Recognition of ribosomal protein eL30 by a nanobody

An arginine projects from the first turn of a helix in eL30, a protein of the large ribosomal subunit from Euryarchaeota. Together with a neighboring strand and the end of a second helix, it marks the site addressed here by a 122-residue nanobody.

Target sequence: MVDVASLIRKAVETGEVILGSERTIKGLKNGKIKMVIVSNNCPNEVKEDIRHYCSISGAKFREFNGDNHRLGAACGKPFAVSVLGIVNPGESKILEEEVEMG

Starting nanobody sequence: EVQLQASGGGLVQAGGSLRLSCAASGSLSNIDTIAWYRQSPGKERELVAKSRGGVKTYADSVKGRFTISNDAAKNTVDLQMNSLKPEDTAVYYCNALLITLEGPDIIIEAVWGQGTQVTVSS

The predicted pose of the binder on its target:
């Protein structure tokens, strides 16, 4: 079983990502986002907005099995992250269909 | 816009040394991290060394043999490779992580240079 946190870290270090809901939503509207990962404590209002824009743009929508501090740590950051937008996965296999968020 | 150019590869005998250089040009203020990766035939690209804010990290396979350093005179981030082994044979790539702040949001983008071939003969 592949560790999701390591796949997230690889995308951050080798690809292109957005940390934060505002620019991630903008990227979804512009068709630049391949996948959005939200923390399990992402506010419902934000999560539903993102789910809506993912459905329109065709981006994958996933929920991380951890809170915003755990998602921040997976990104290699000392601060909390509620929304992670993946523009380019780089060398990460995070977009492959067999990857699970658990 | 940041552009990277890697250089210094070549053919060397086992036990020898090479120094790779990664030159960065363009808008350098956004660079957070510079790293060296390598890729051997049939294998995935792997991290060799990285430097972020003076903190240096090495893959276990190269610790004690490779040193990442900043060369202020040349405006490069170099990888000094000593005690080279045939298993170090690979294409070596440098990348830079750029961080852009957009209000409360953060954009992180990796920029890659072209690779440079290192071949270590026995």
């Amino acid at each position: 079983m592949v560790d999701v946190a390591s796949l997230i870290r690889k995308a951050v270090e080798t690809g292109e990502v957005i940390l934060g809901s505002e620019r991630t939503i903008k990227g979804l509207k512009n068709g630049k986002i391949k996948m959005v990962i939200v923390s399990n404590n992402c506010p419902n209002e934000v999560k539903e907005d993102i789910r809506h824009y993912c459905s329109i743009s065709g981006a994958k929508f996933r929920e991380f099995n951890g809170d915003n501090h755990r998602l921040g740590a997976a990104c290699g950051k000392p601060f909390a992250v509620s929304v992670l937008g993946i523009v380019n996965p780089g060398e990460s296999k995070i977009l492959e269909e067999e990857v699970e968020m658990g | 816009e940041v552009q990277l150019q890697a250089s210094g590869g070549g053919l060397v005998q086992a036990g020898g040394s090479l120094r790779l250089s990664c030159a960065a040009s363009g808008s350098l203020s956004n660079i957070d991290t510079i790293a060296w990766y390598r890729q051997s035939p049939g294998k995935e690209r792997e991290l060799v060394a990285k430097s972020r804010g003076g903190v240096k990290t090495y893959a276990d396979s190269v610790k004690g043999r490779f040193t990442i350093s900043n060369d202020a005179a040349k405006n490069t981030v170099d990888l000094q490779m000593n005690s080279l082994k045939p298993e170090d044979t690979a294409v070596y790539y440098c990348n830079a992580l750029l961080i852009t702040l957009e209000g409360p949001d953060i954009i992180i983008e990796a920029v890659w240079g072209q690779g440079t071939q290192v071949t270590v003969s026995s």

Residues are numbered sequentially along each chain, not by an antibody scheme. All structures and binding effects described here are computed and await experimental confirmation.

In the starting model, the nanobody's CDR3 loop runs alongside the target strand, with binder Ile106, Ile108 and Ala110 pairing backbone to backbone with target Leu19, Val17 and Gly15. The target's arginine, Arg23, meets binder Glu102 and Asp105. Elsewhere, binder Tyr37 and Trp112 rest against target Thr14, and binder Lys50 and Glu44 form salt bridges with target Glu13 and Lys93. Each variant carries script-chosen mutations of the best nanobody so far, called the working design.

1. The variant combines p.Asp105Gln and p.Ile108Leu in CDR3. Asp105 hydrogen-bonds to the backbone of target Glu22 and Arg23, while Ile108 lies against target Val12, Val17 and Leu19. The pair yields a binder predicted to grip far less firmly than the starting design, which is kept. No reliable pose emerges. Aspartate suits the exposed backbone amides at a helix start, and β-branched isoleucine suits a strand, so either loss could be responsible.

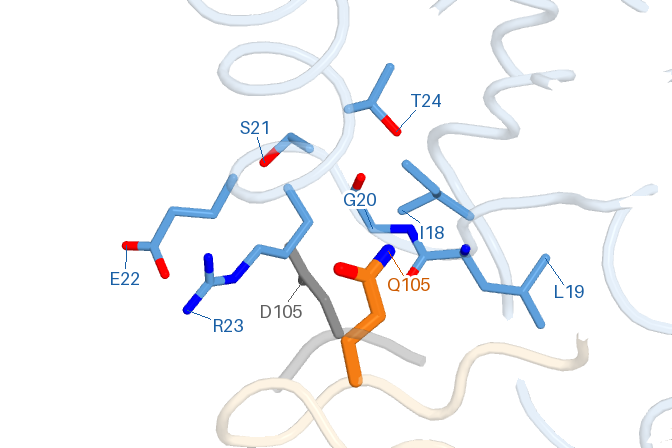
The p.Asp105Gln mutation is overlaid on the earlier pose near target Glu22 and Arg23, with the old side chain gray, the new one orange and target residues blue. These views use one predicted model apiece and draw its polar contacts as dashes; the description keeps to bonds found in a majority of the models.

2. Here p.Asn95Ile accompanies p.Asp105Met. Both original CDR3 side chains hydrogen-bond to the target backbone, Asn95 at Glu13 and Asp105 at the helix start. The prediction is that binding weakens greatly, and the variant is dropped. It cannot be placed on the target with confidence. Neither hydrophobic replacement can reproduce the original hydrogen bonds, a plausible cost at both sites.

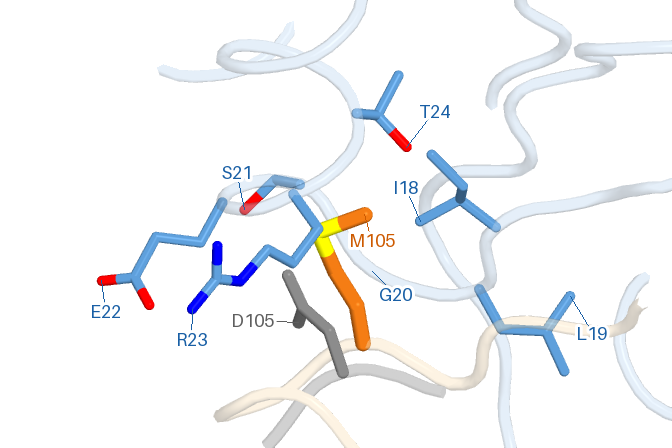
The p.Asp105Met mutation is overlaid on the earlier pose beside target Gly20, Glu22 and Arg23.

3. The mutations are p.Arg52Tyr in CDR2 and p.Ile99Ala in CDR3. Arg52 sits near the like charge of target Lys77, which Ile99 only grazes. Relative to the working design, the modelled association is much weaker, so neither is kept. Tyr52 brushes target Pro78, Ala99 has no lasting contact, and binder Ile108 loses its packing against target Val17. That more distant loss suggests a disturbance of CDR3 that outweighs any relief of charge repulsion.

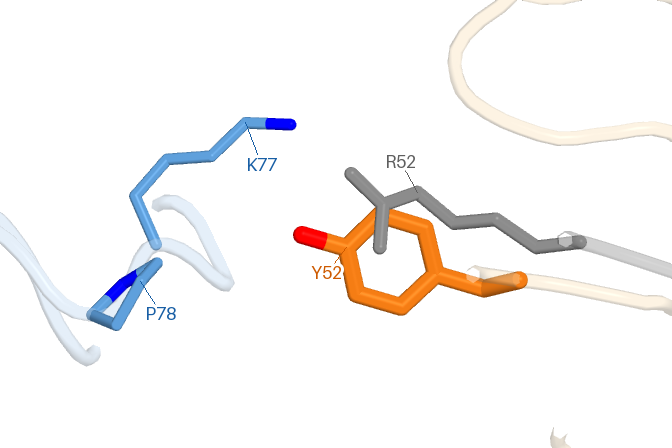
The p.Arg52Tyr mutation is shown with target Lys77 and Pro78.

4. In CDR3, p.Leu97Val is paired with p.Glu109Arg. Leu97 leans on target Glu13, and Glu109 lies against the similarly charged target Glu16. The computed effect on binding is favorable, and this variant becomes the working design. Val97 and Arg109 keep the same partners, but two carboxylates no longer face each other. Relief of that repulsion is the likeliest reason, although no new salt bridge appears and the valine may contribute.

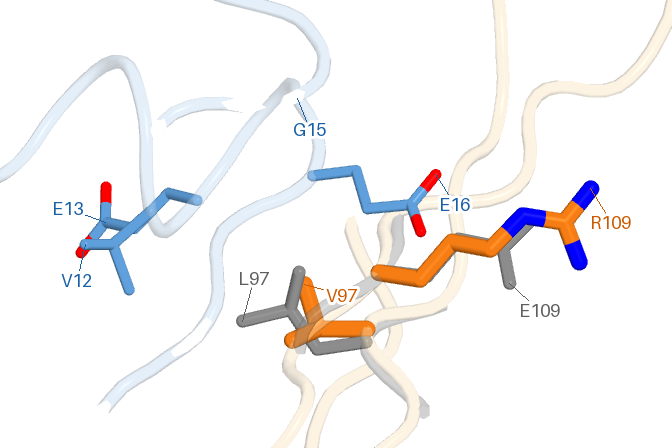
The p.Glu109Arg and p.Leu97Val mutations appear beside target Glu13 and Glu16.

5. This variant joins p.Asp105Met to p.Ile106Leu. Asp105 holds the target helix start, and Ile106 nestles against target Leu19 and Phe79. With these mutations the modelled complex seems far more loosely bound, and the working design stands. There is no dependable pose to inspect. Since leucine is a conservative replacement, suspicion falls mainly on the loss of the aspartate's hydrogen bonds.

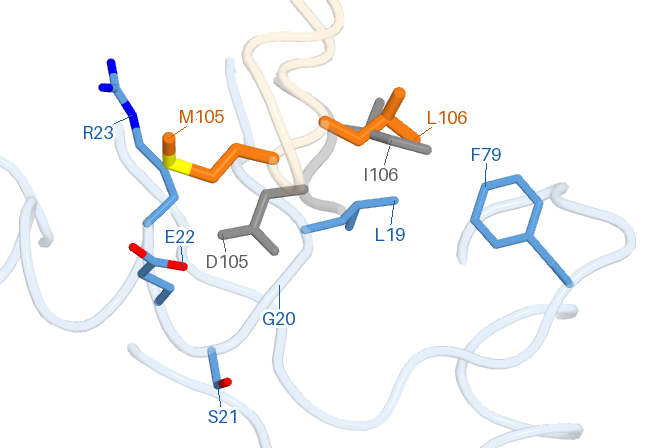
The p.Asp105Met and p.Ile106Leu mutations are shown with target Leu19, Glu22, Arg23 and Phe79.

6. Two arginines enter through p.Ile34Arg in CDR1 and p.Glu102Arg in CDR3. Ile34 has no persistent target contact, whereas Glu102 forms a salt bridge with target Arg23. Predicted binding surpasses that of the working design, and both mutations are carried forward. Arg34 also lacks a steady partner, and Arg102 still lies against Arg23, now as a like charge. Arginines can stack on one another, but these contacts do not explain the gain, and neither mutation can be credited alone.

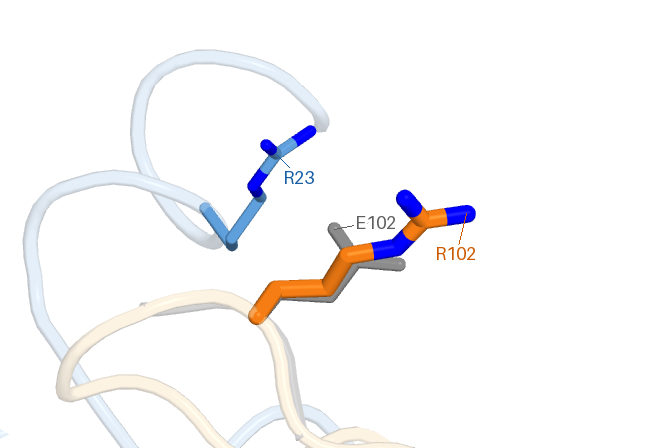
The p.Glu102Arg mutation is shown next to target Arg23.

7. The variant carries p.Ile99Pro and p.Asp105Thr. Ile99 skims target Lys77, and Asp105 bonds to the backbone of target Glu22 and Arg23. The resulting binder is expected to hold the target much less firmly and is set aside. Thr105 fits against target residues Leu19, Gly20, Glu22 and Arg23 but lacks the hydrogen bonds, and Pro99 makes no stable contact. Binder Asp32 gains a salt bridge to target Lys77, and binder Arg52 a hydrogen bond to the backbone of target Gly76. These gains apparently cannot offset the missing aspartate, the proline's constraint on the loop, or both.

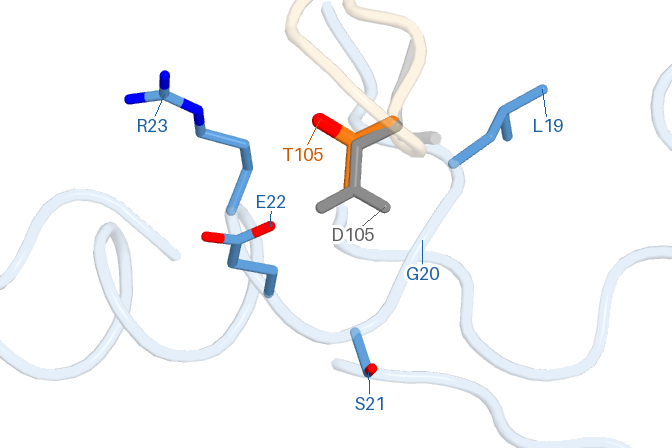
The p.Asp105Thr mutation is shown along the target segment from Leu19 to Arg23.

8. Here p.Leu28Gly in CDR1 comes with p.Ile106Leu. Leu28 has no regular target partner, while Ile106 touches target Leu19 and Phe79. The prediction is that binding stays about the same, and the working design is retained. Gly28 remains unengaged, and Leu106 preserves both the packing and the backbone bond to Leu19. This apparent tolerance of leucine points to p.Asp105Met as the damaging mutation in variant 5.

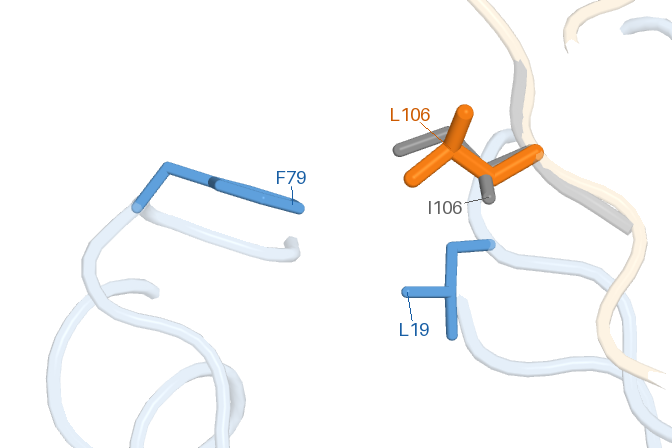
The p.Ile106Leu mutation appears with target Leu19 and Phe79.

9. The mutations p.Asp105Arg and p.Ile106Phe replace the aspartate at the target helix start and the isoleucine against target Leu19 and Phe79. Relative to the working design, the computed association is greatly weakened, and both are discarded. The binder's position becomes uncertain. Arginine probably suits neither the backbone amides nor the partial positive charge at the start of a helix, though this variant alone cannot exclude crowding by phenylalanine.

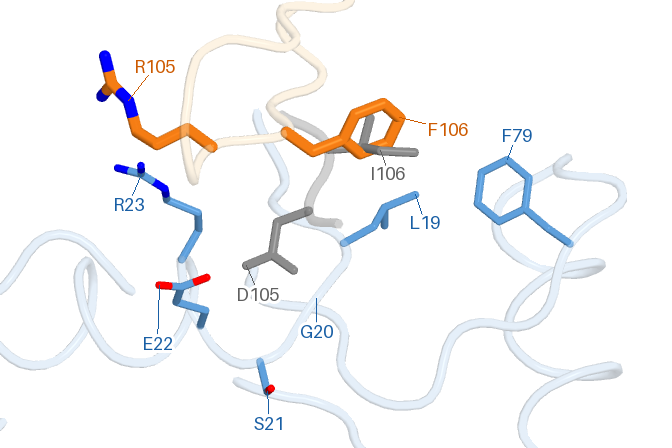
The p.Asp105Arg and p.Ile106Phe mutations are overlaid on the earlier pose near target Leu19, Glu22, Arg23 and Phe79.

10. Within CDR3, p.Pro104Ile is combined with p.Ile108Pro. Pro104 lightly touches target Leu19 and Glu22, while Ile108 covers a hydrophobic patch and pairs with the backbone of target Val17. The predicted effect is strongly unfavorable, leaving the working design in place. No trustworthy pose results. Proline lacks the amide hydrogen used in strand pairing, making position 108 a likely cause, although the mutation at 104 may add to the loss.

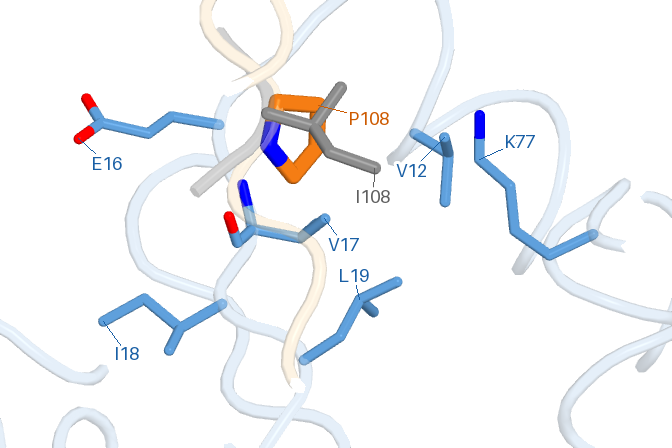
The p.Ile108Pro mutation is overlaid on the earlier pose beside target Val12, Val17 and Leu19.

11. This variant pairs p.Pro104Ile with p.Ala110Thr. Pro104 lies at the fringe of the interface, whereas Ala110 rests on target Thr14 and pairs with target Gly15. The modelled complex seems much more loosely bound, and the variant is not kept. Ile104 has no sustained contact. Thr110 retains the pairing, touches target Glu13 and Thr14, and adds hydrogen bonds to the backbone of Thr14 and Gly15. The contacts do not account for the loss, which might reflect strain at 110 or a changed loop shape at 104.

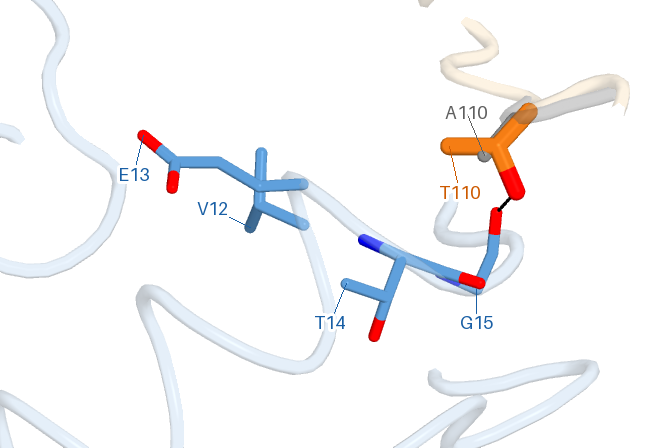
The p.Ala110Thr mutation is shown with target Glu13, Thr14 and Gly15.

12. Here p.Pro104Arg accompanies p.Ile106Leu. Pro104 grazes target Leu19 and Glu22, and Ile106 sits against target Leu19 and Phe79. Predicted binding resembles that of the working design, which stays. Arg104 finds no steady partner, and Leu106 keeps the isoleucine's contacts. Binder Asp105 now also touches target Leu19, and the charge of binder Arg102 is no longer close to target Arg23. Proline thus seems dispensable at 104, so the loss in variant 11 more likely stems from Thr110 or from isoleucine specifically.

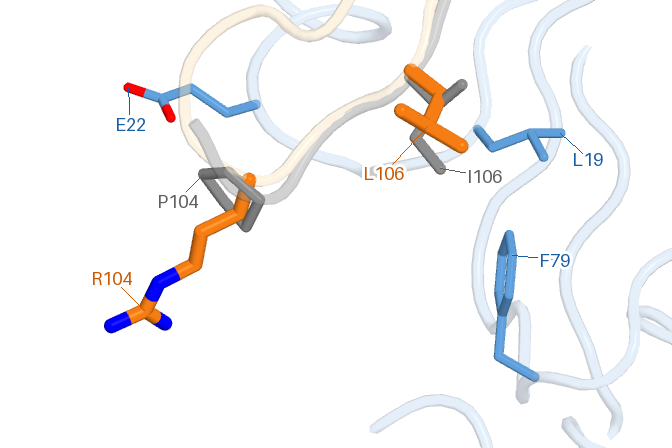
The p.Ile106Leu and p.Pro104Arg mutations appear with target Leu19, Glu22 and Phe79.

13. The variant introduces p.Asp105His and p.Ile107Tyr. Asp105 bonds to the target helix backbone, and Ile107 only skirts target Glu16, Val17 and Ile18. The pair yields a binder predicted to grip far less firmly, and it is dropped. His105 hydrogen-bonds to target Glu22 but loses the aspartate's backbone bonds, while Tyr107 settles on target Ile18. Binder Arg102 also parts from target Arg23. The histidine's bond appears to be a poor substitute, though the tyrosine may share responsibility.

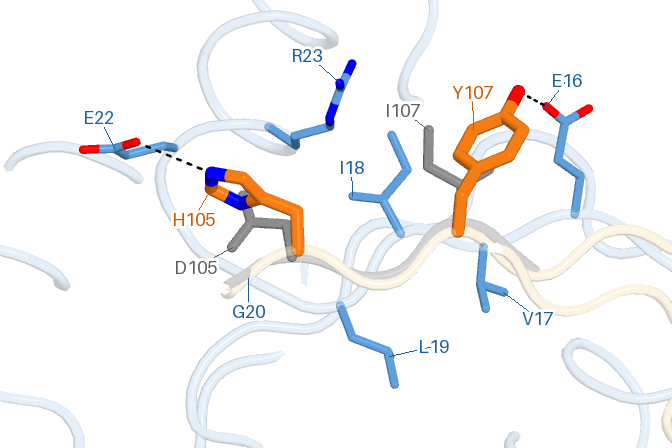
The p.Asp105His and p.Ile107Tyr mutations are shown with target Ile18, Glu22 and Arg23.

14. The mutations are p.Asp32Thr in CDR1 and p.Arg109Tyr in CDR3. Asp32 makes glancing contact with target Lys77, and Arg109 lies along target Glu16. Binding is expected to remain essentially unchanged, so the working design is kept. Thr32 has no lasting contact, and Tyr109 still rests on Glu16. A positive charge at 109 therefore seems unnecessary, consistent with the idea that avoiding a negative one is what counts.

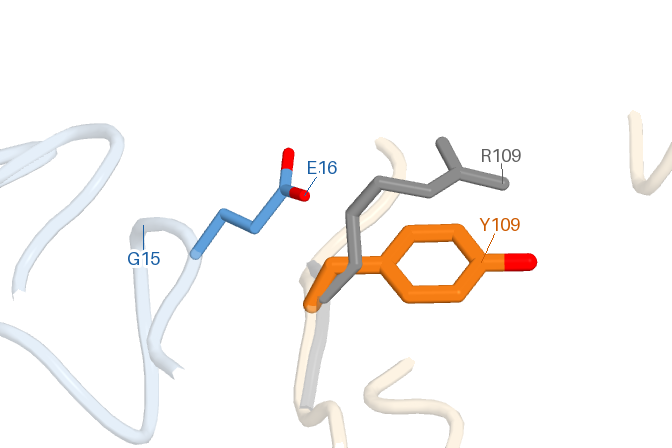
The p.Arg109Tyr mutation is shown beside target Gly15 and Glu16.

15. Adjacent positions change through p.Ile106Phe and p.Ile107Asn. Ile106 engages target Leu19 and Phe79, while Ile107 brushes the target strand. The modelled association is about as strong as that of the working design, and neither mutation is adopted. Phe106 maintains the packing and backbone pairing, Asn107 hydrogen-bonds to target Glu16, and binder Asp105 gains contact with target Leu19. Position 106 appears to have room for an aromatic ring, which implicates p.Asp105Arg in variant 9.

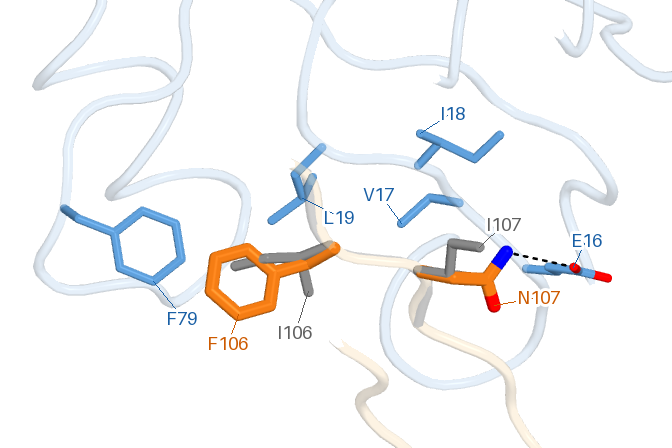
The p.Ile106Phe and p.Ile107Asn mutations appear with target Glu16, Leu19 and Phe79.

16. This variant combines p.Asn95Tyr and p.Asp105Lys. Asn95 bonds to the backbone of target Glu13, and Asp105 to that of target Glu22 and Arg23. The computed effect is highly unfavorable, and the working design stands. No convincing pose is found. Although lysine could complement the charge of Glu22, it cannot accept hydrogen bonds from backbone amides, which probably matters more. The bulk of Tyr95 may impose a further cost.

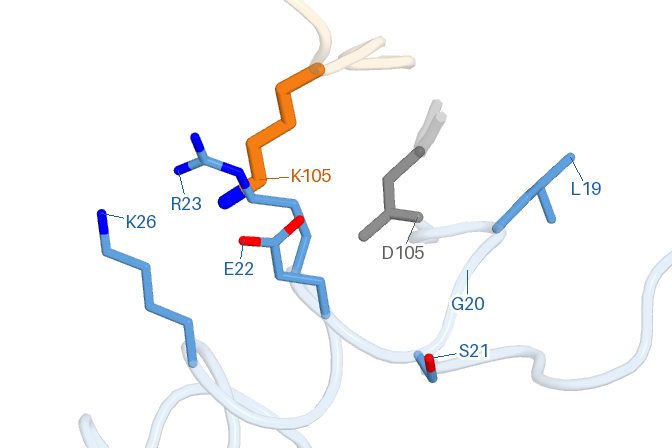
The p.Asp105Lys mutation is overlaid on the earlier pose near target Glu22, Arg23 and Lys26.

17. Aromatic side chains enter through p.Asp32Trp and p.Arg52Tyr. Asp32 just reaches target Lys77, and Arg52 places a like charge near it. Predicted binding trails that of the working design, which is retained. Neither new residue makes steady contact with the target. Both variants containing Tyr52 lose ground, hinting that Arg52 is useful despite its charge, but the mutation is never isolated and the contacts offer no clear reason.

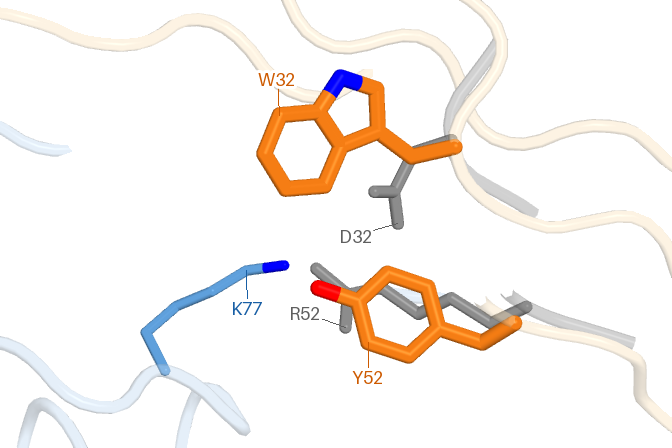
The p.Asp32Trp and p.Arg52Tyr mutations are shown with target Lys77.

The best design overall is variant 6, which carries p.Ile34Arg, p.Leu97Val, p.Glu102Arg and p.Glu109Arg. It has a confidently modelled interface and is predicted to bind better than the starting nanobody.

Final nanobody sequence: EVQLQASGGGLVQAGGSLRLSCAASGSLSNIDTRAWYRQSPGKERELVAKSRGGVKTYADSVKGRFTISNDAAKNTVDLQMNSLKPEDTAVYYCNAVLITLRGPDIIIRAVWGQGTQVTVSS

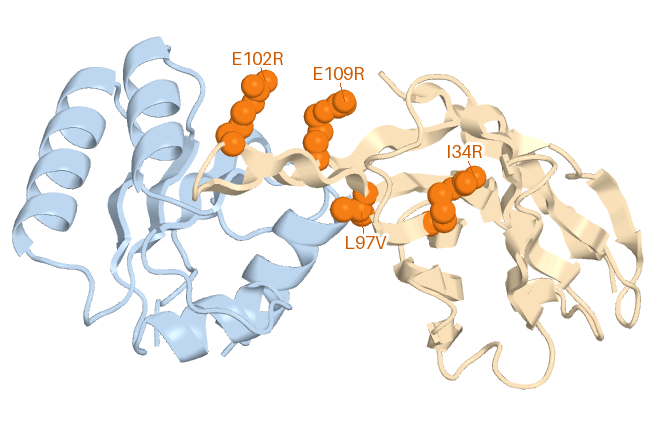
The whole final complex shows the target in pale blue and the binder in pale orange, with side chains that differ from the start as orange spheres.

The predictions favor a binder that satisfies this target's exposed backbone. The clearest preference is for aspartate at binder position 105, bonded to the helix start at target Glu22 and Arg23 despite the nearby negative charge. Every variant that replaces it, whether with glutamine, methionine, threonine, arginine, histidine or lysine, fares far worse, although each carries a second mutation.

Along the strand, the predictions favor intact backbone pairing by binder residues 106, 108 and 110. Position 106 accepts hydrophobic isoleucine, leucine or phenylalanine against target Leu19 and Phe79. Position 109 is suited by arginine or tyrosine, and an acid there, facing target Glu16, is best avoided. Binder positions 104 and 107 allow some variation, though the variants with Ile104 or Tyr107 fare poorly.

On the less certain evidence of paired mutations, the predictions also favor keeping the binder's branched Ile108, small Ala110 and polar Asn95, along with Ile99 and Arg52, and retaining Arg34 and Arg102 together. They argue against proline within the paired strand, and against trading established backbone hydrogen bonds for extra contacts elsewhere.